The target was the addiction module antitoxin RelB from the Parcubacteria group, possibly a single domain of it.

Target sequence: MALSEFATEYSPIVVTRDIPALDTFWRKAVRSAIKEKLMTQPDVFGSPLRQSLKGFWKLRVGDYRVVYKTRGRKVTIFAILHRERIYQEMQKRMIV

Starting nanobody, numbered sequentially like the target: QVQLQESGGGLVQPGGSLRLSCAASGSSINQKTWGWYRQVPGKERELVATITDGGMRFFADSARGRFTISRGNAKNTVYLQMNNLKPEDTAVYYCWSNRHPWDDDETWGQGTQVTVSS

The two are predicted to dock like this:
Amino acid sequence: MALSEFATEYSPIVVTRDIPALDTFWRKAVRSAIKEKLMTQPDVFGSPLRQSLKGFWKLRVGDYRVVYKTRGRKVTIFAILHRERIYQEMQKRMIV
Amino acid sequence: QVQLQESGGGLVQPGGSLRLSCAASGSSINQKTWGWYRQVPGKERELVATITDGGMRFFADSARGRFTISRGNAKNTVYLQMNNLKPEDTAVYYCWSNRHPWDDDETWGQGTQVTVSS
Repeated sequence: MALSEFATEYSPIVVTRDIPALDTFWRKAVRSAIKEKLMTQPDVFGSPLRQSLKGFWKLRVGDYRVVYKTRGRKVTIFAILHRERIYQEMQKRMIV
Repeated sequence: QVQLQESGGGLVQPGGSLRLSCAASGSSINQKTWGWYRQVPGKERELVATITDGGMRFFADSARGRFTISRGNAKNTVYLQMNNLKPEDTAVYYCWSNRHPWDDDETWGQGTQVTVSS
């Protein structure tokens, strides 16, 4: 490959809760956005989160947000949630 | 196709320990996430613990601090170490795995009974 892509890793709760909760349309839309934006330029397409979630980033996909962190060439997905649920749910997940 | 086989269940006294094993067999074993669920009769299955191929772990509140999850060297085996067992841990424990997070490609074992009683 001419350029290195970022690898993705998914938090177990994203695998067991967030992805199964998406309908067919949003599963495809979010999956494509992760591939095209986070696996290529995660610092360009996303925005940093603030306050209790400082250090995390978000990618907007319609009304959904993909919460992630990037270390080296790896993007770790911590949540795929409706925009209204991000802070509350991420705070619960960070306690665990 | 992949098949999961649990072992290690049984009867144990409160405060005791059990180690559950899950062995995967079949072709193209490249599951990305492994885990354990449990089910008490009349209730929904609940997640107990999960581990990714990268070693990231998650535990339900009821398991945290008492249970650990690990993978075998060949990555075809997942273990659940359960310590300080309580009567409320009594359930059928199911091994679970997922090949790819975006596909509905999950596999379940047949379950192994864990009974904690004095």

All structures and changes in binding described here were predicted by computation, and none was measured.

## Mutant 1: D53S

D53S, in the binder's CDR2, was computed to be unfavorable. Neither the aspartate nor the smaller, uncharged serine kept up a contact with the target, so the interface offered no explanation. The starting nanobody remained the working design.

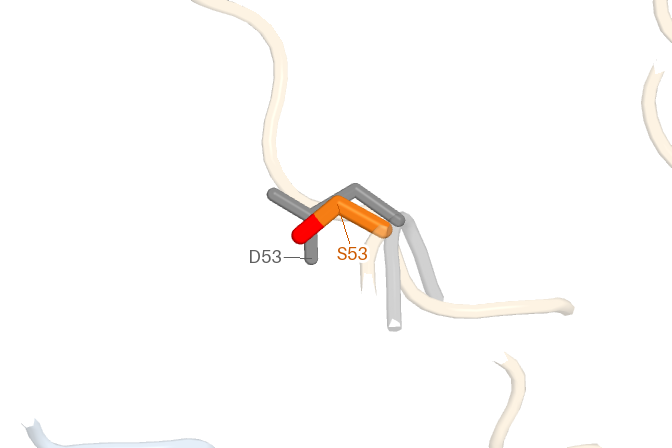
Close-up of D53S, with the old side chain in gray and the new in orange; target residues, blue in these views, are too distant to be drawn here. In every panel, a dashed line is a polar contact in that particular model; some don't hold up in repeat predictions, and the text doesn't count them.

## Mutant 2: W102M

The CDR3 replacement W102M was also computed to be unfavorable. The tryptophan had hydrogen-bonded to target Y10, made a backbone hydrogen bond to R27, and nestled among Y10, I19, R27, V30, R31, I34 and I80. Methionine kept part of that packing but lost I34, I80 and the hydrogen bonds.

Elsewhere, binder T52 and the G54 backbone gained hydrogen bonds to target E9, and binder W96 reached target V15, without making up the deficit. A slim, flexible side chain probably could not fill the site as the broad indole ring had. W102 was kept.

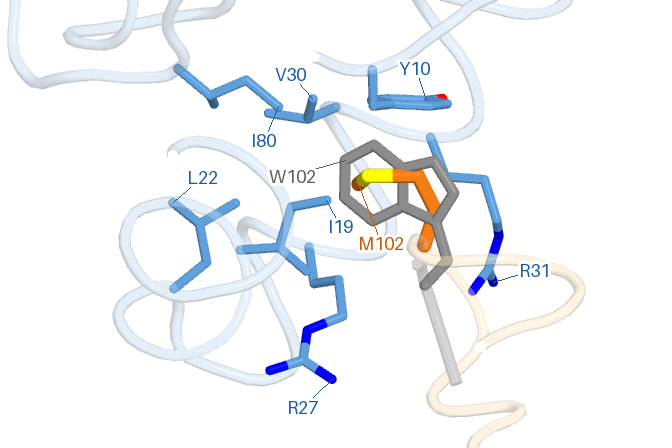
W102M shown with target Y10, I19, L22, R27, V30, R31 and I80.

## Mutant 3: G54R

G54R, in CDR2, was computed to be unfavorable. The glycine had only grazed target E9. An arginine might have been expected to pair with that glutamate, but it lay near target K74 instead. Repulsion between positive charges may have contributed, as may the added bulk, and the glycine stayed.

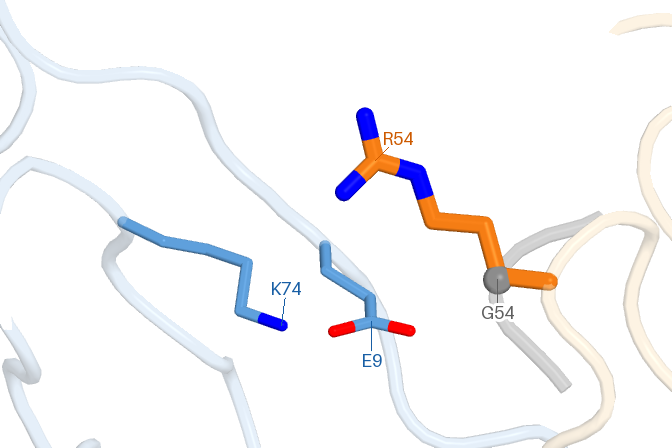
G54R shown with target E9 and K74.

## Mutant 4: N30D/H100S/W102L

Together, N30D/H100S/W102L were computed to be strongly unfavorable and were discarded. N30 in CDR1 had made no lasting contact and H100 in CDR3 had only brushed target R31, whereas W102 had been deeply engaged with the target. The mutant could not be placed reliably on RelB, so its new contacts were unknown. Loss of the tryptophan was a plausible cause, given W102M, but the other replacements could have contributed.

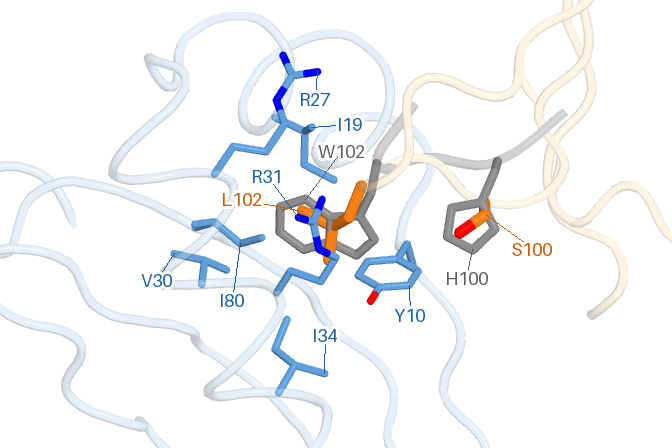
W102L and H100S shown with target Y10, I19, R27, V30, R31, I34 and I80.

## Mutant 5: T52P

On its own, T52P was computed to be highly unfavorable. This CDR2 threonine had rested against target P12, and with proline no dependable bound arrangement emerged. Proline removes the backbone NH and restricts the chain, so it may have distorted the loop facing P12. The working design retained T52.

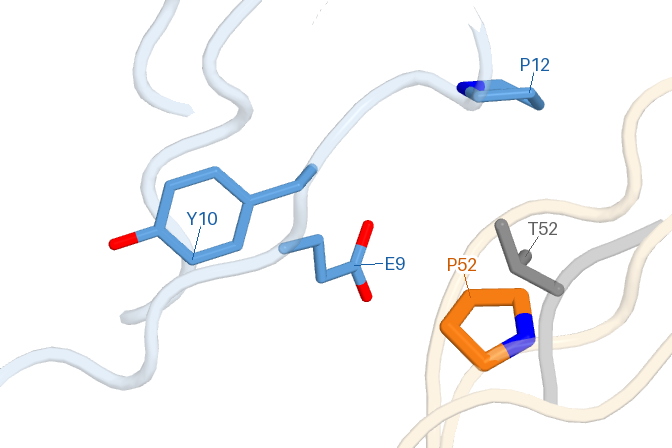
T52P shown with target E9, Y10 and P12.

## Mutant 6: N98L

The CDR3 replacement N98L was computed to be favorable. Asparagine had packed against target V15, on a helix, while leucine made only glancing contact with it, so closer packing did not account for the gain. One possibility was that a nonpolar side chain cost less to shield from water beside a valine than an amide did. This mutant became the working design.

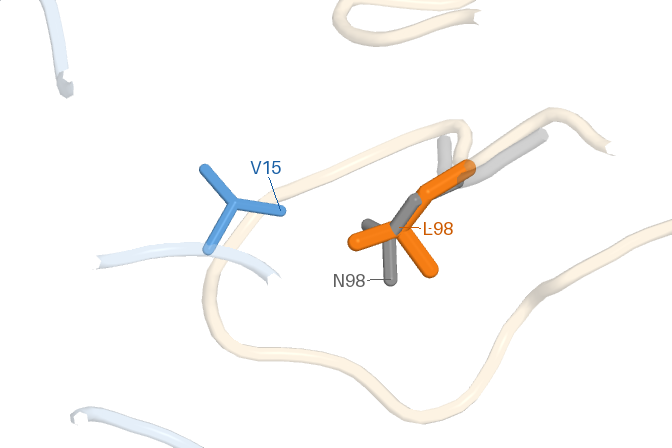
N98L shown with target V15.

## Mutant 7: F58N

With L98 in place, F58N in CDR2 was computed to be favorable. Phenylalanine and asparagine both lay against target P12 and I13, so the contacts left the improvement unexplained. The result suggested that these nonpolar helix residues did not need an aromatic partner here, and that a compact polar one could serve. N58 was carried forward.

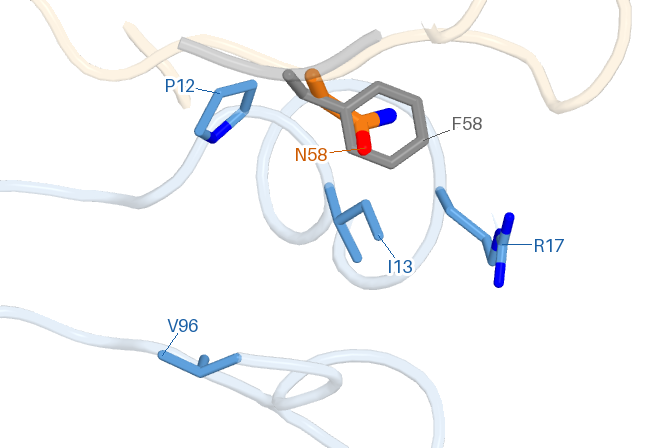
F58N shown with target P12, I13, R17 and V96.

## Mutant 8: R57T

R57T was computed to be essentially neutral. Arginine at this CDR2 position had only skimmed target P12, and threonine did the same. Neither length nor positive charge seemed to matter much, and the working design kept R57.

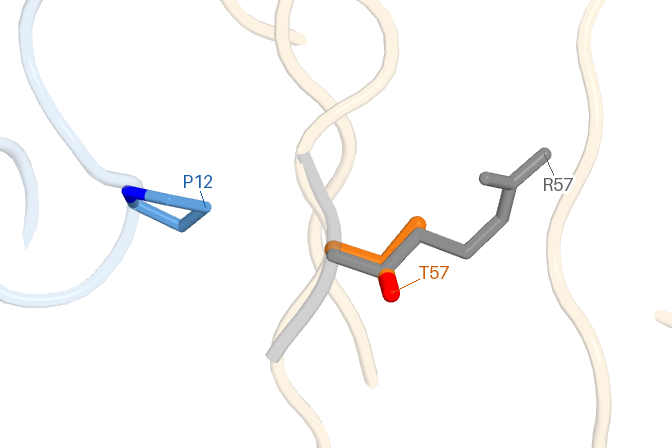
R57T shown with target P12.

## Mutant 9: D104S

For D104S, in CDR3, the computed effect was negligible. The aspartate had formed a salt bridge with target R27, which serine scarcely reached; meanwhile binder W102 regained a contact with target I34 that had lapsed. The salt bridge thus appeared dispensable, perhaps because the attraction of such a pair is largely offset by the cost of shedding water. The replacement was not adopted.

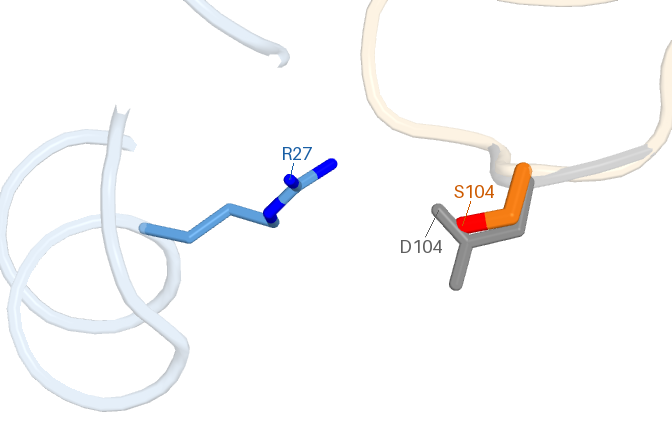
D104S shown with target R27.

## Mutant 10: T50M/L98V/P101V

T50M/L98V/P101V was computed to be very unfavorable. In CDR2, T50 had lightly touched target P12 and T16. In CDR3, L98 had grazed target V15, and P101 had sat against Y10 and V15. No trustworthy complex was predicted for the mutant. Methionine may have crowded the helix, or losing the rigid proline may have unsettled the neighboring W102, but the effects could not be separated. None of the replacements was kept.

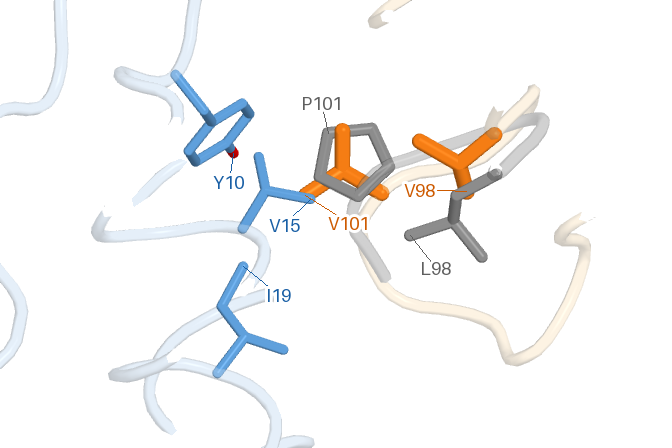
P101V and L98V shown with target Y10, V15 and I19.

## Mutant 11: S28L/D104L/E106K

The combination S28L/D104L/E106K was computed to be favorable. Position 28 in CDR1 and position 106 in CDR3 had no persistent target contact before or after. At 104, leucine traded the salt bridge for packing against target P20 and R27; a proline ring and the aliphatic stem of an arginine can both suit a nonpolar partner.

Other binder residues shifted too. Framework L47 met target T16, T50 settled against P12, and W102 picked up I34 while losing L22; P101 lost V15. The new packing at 104 was a plausible contributor, but leucine was never tested there alone. All three replacements entered the working design.

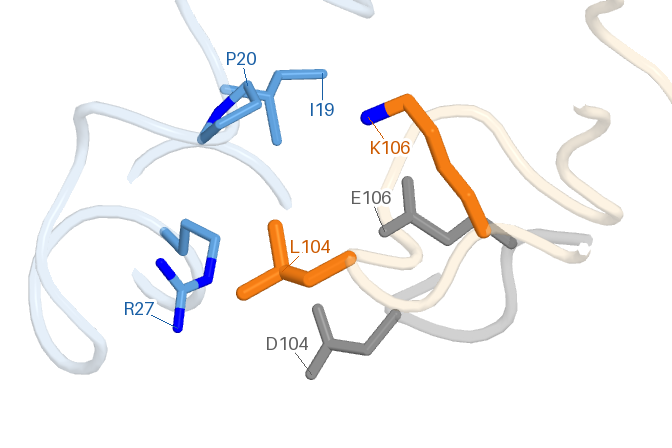
D104L and E106K shown with target I19, P20 and R27.

## Mutant 12: G54L/P101I/W102M

G54L/P101I/W102M was computed to be severely unfavorable. G54 had been at the fringe of target E9, P101 had leaned on Y10, and W102 had supplied its hydrogen bond to Y10 and its broad packing. The mutant had no reliable predicted placement. W102M had already been unfavorable alone in an earlier background, and the larger loss here suggested an added cost from G54L, P101I or both. The working design was unchanged.

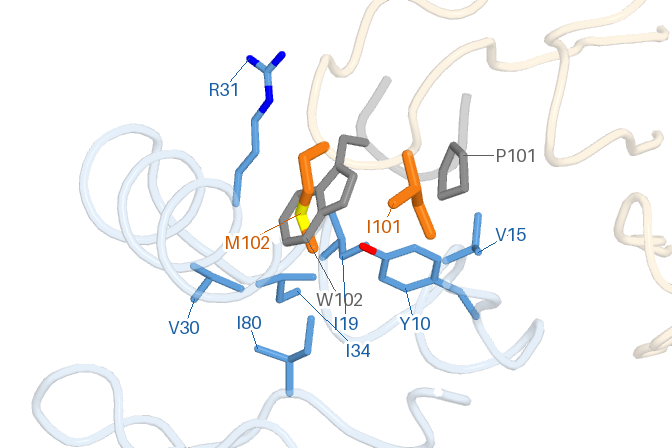
W102M and P101I shown with target Y10, V15, I19, V30, R31, I34 and I80.

## Mutant 13: R57V

R57V made no appreciable computed difference. Valine, like arginine, was only in marginal contact with target P12, so a nonpolar side chain apparently found little to bury against. It was not carried forward.

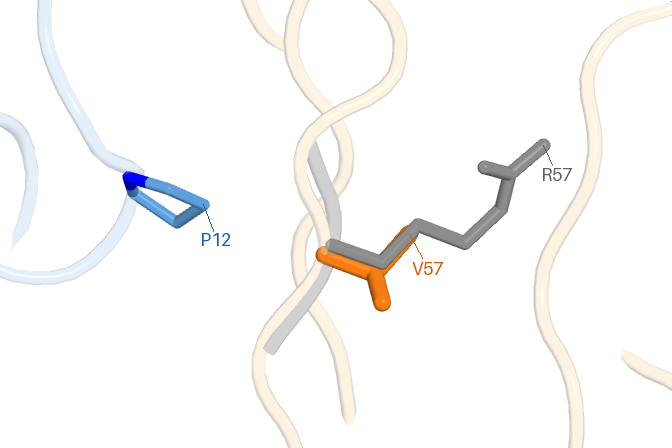
R57V shown with target P12.

## Mutant 14: R57N

R57N, too, was computed to be about neutral, and R57 stayed. Asparagine made the same faint contact with target P12. Charged, polar and nonpolar residues had now fared alike, consistent with a side chain that contributed little to the interface.

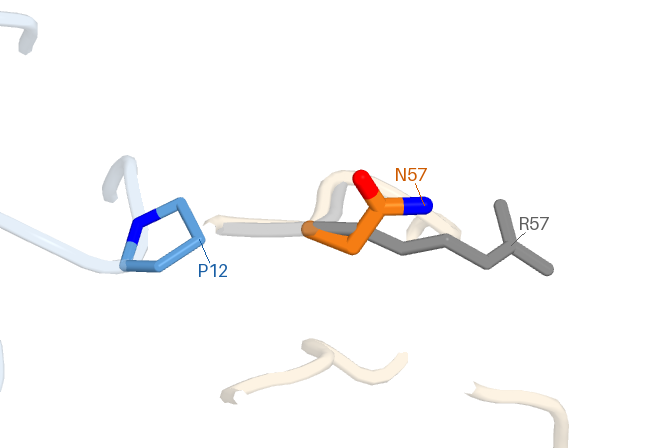
R57N shown with target P12.

## Mutant 15: D53N/R57T/D105S

The computed effect of D53N/R57T/D105S was close to nil, and the set was not adopted. Position 53 in CDR2 and position 105 in CDR3 stayed out of steady contact, while 57 still just grazed target P12. Because asparagine was tolerated at 53 in this combination, the earlier cost of D53S could not simply be assigned to lost charge.

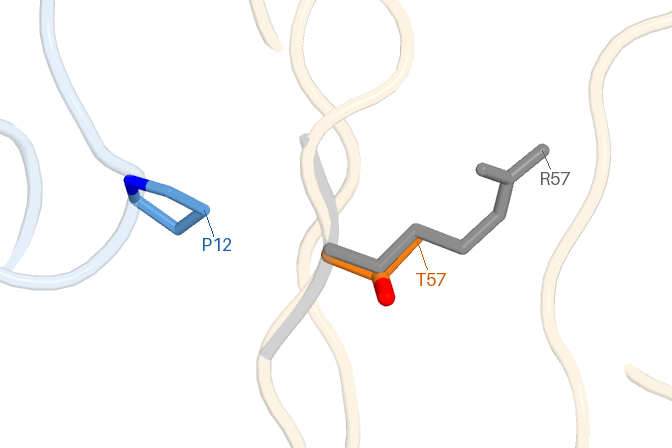
R57T shown with target P12.

## Mutant 16: T33V

T33V, in CDR1, was computed to be favorable and was kept. Both side chains packed against target V15, and binder P101 recovered its own contact with V15. Valine has nearly the shape of threonine, with a methyl in place of the hydroxyl, so it probably gave this nonpolar spot a better match without demanding more room.

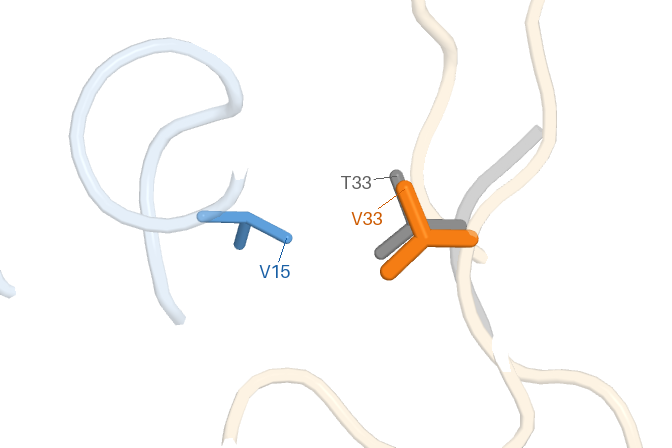
T33V shown with target V15.

## The resulting design

The best design overall carried S28L/T33V/F58N/N98L/D104L/E106K. It was predicted to bind far better than the starting nanobody, with a confidently modelled interface.

Final sequence: QVQLQESGGGLVQPGGSLRLSCAASGSLINQKVWGWYRQVPGKERELVATITDGGMRNFADSARGRFTISRGNAKNTVYLQMNNLKPEDTAVYYCWSLRHPWDLDKTWGQGTQVTVSS

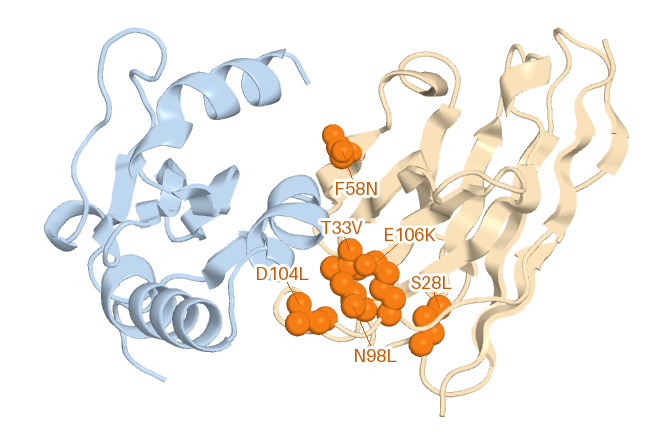
The whole final complex, with the target in pale blue, the binder in pale orange and the side chains that differ from the start as orange spheres.

## What the predictions favored against RelB

The predictions favored tryptophan at binder position 102, hydrogen-bonded to target Y10 and packed among Y10, I19, R27, V30, R31 and I80. Every mutant that removed it fared worse. P101, against target Y10 and V15, also seemed worth preserving, although it was only replaced in combinations.

Around target V15, nonpolar side chains were preferred: valine at binder position 33 and leucine at 98. Target P12 was covered by binder T50, T52, M56 and N58, with asparagine preferred to phenylalanine at 58. Leucine at 104, against target P20 and R27, belonged to a favorable combination, and the salt bridge it replaced was expendable. Binder M56, and likewise L47 and W96 on target T16 and R64 on target V96, held contacts that were never tested by replacement.

The predictions argued against proline at binder position 52, serine at 53, arginine at 54 near target K74, and slimmer side chains at 102. Position 57 accepted varied chemistry but offered no gain.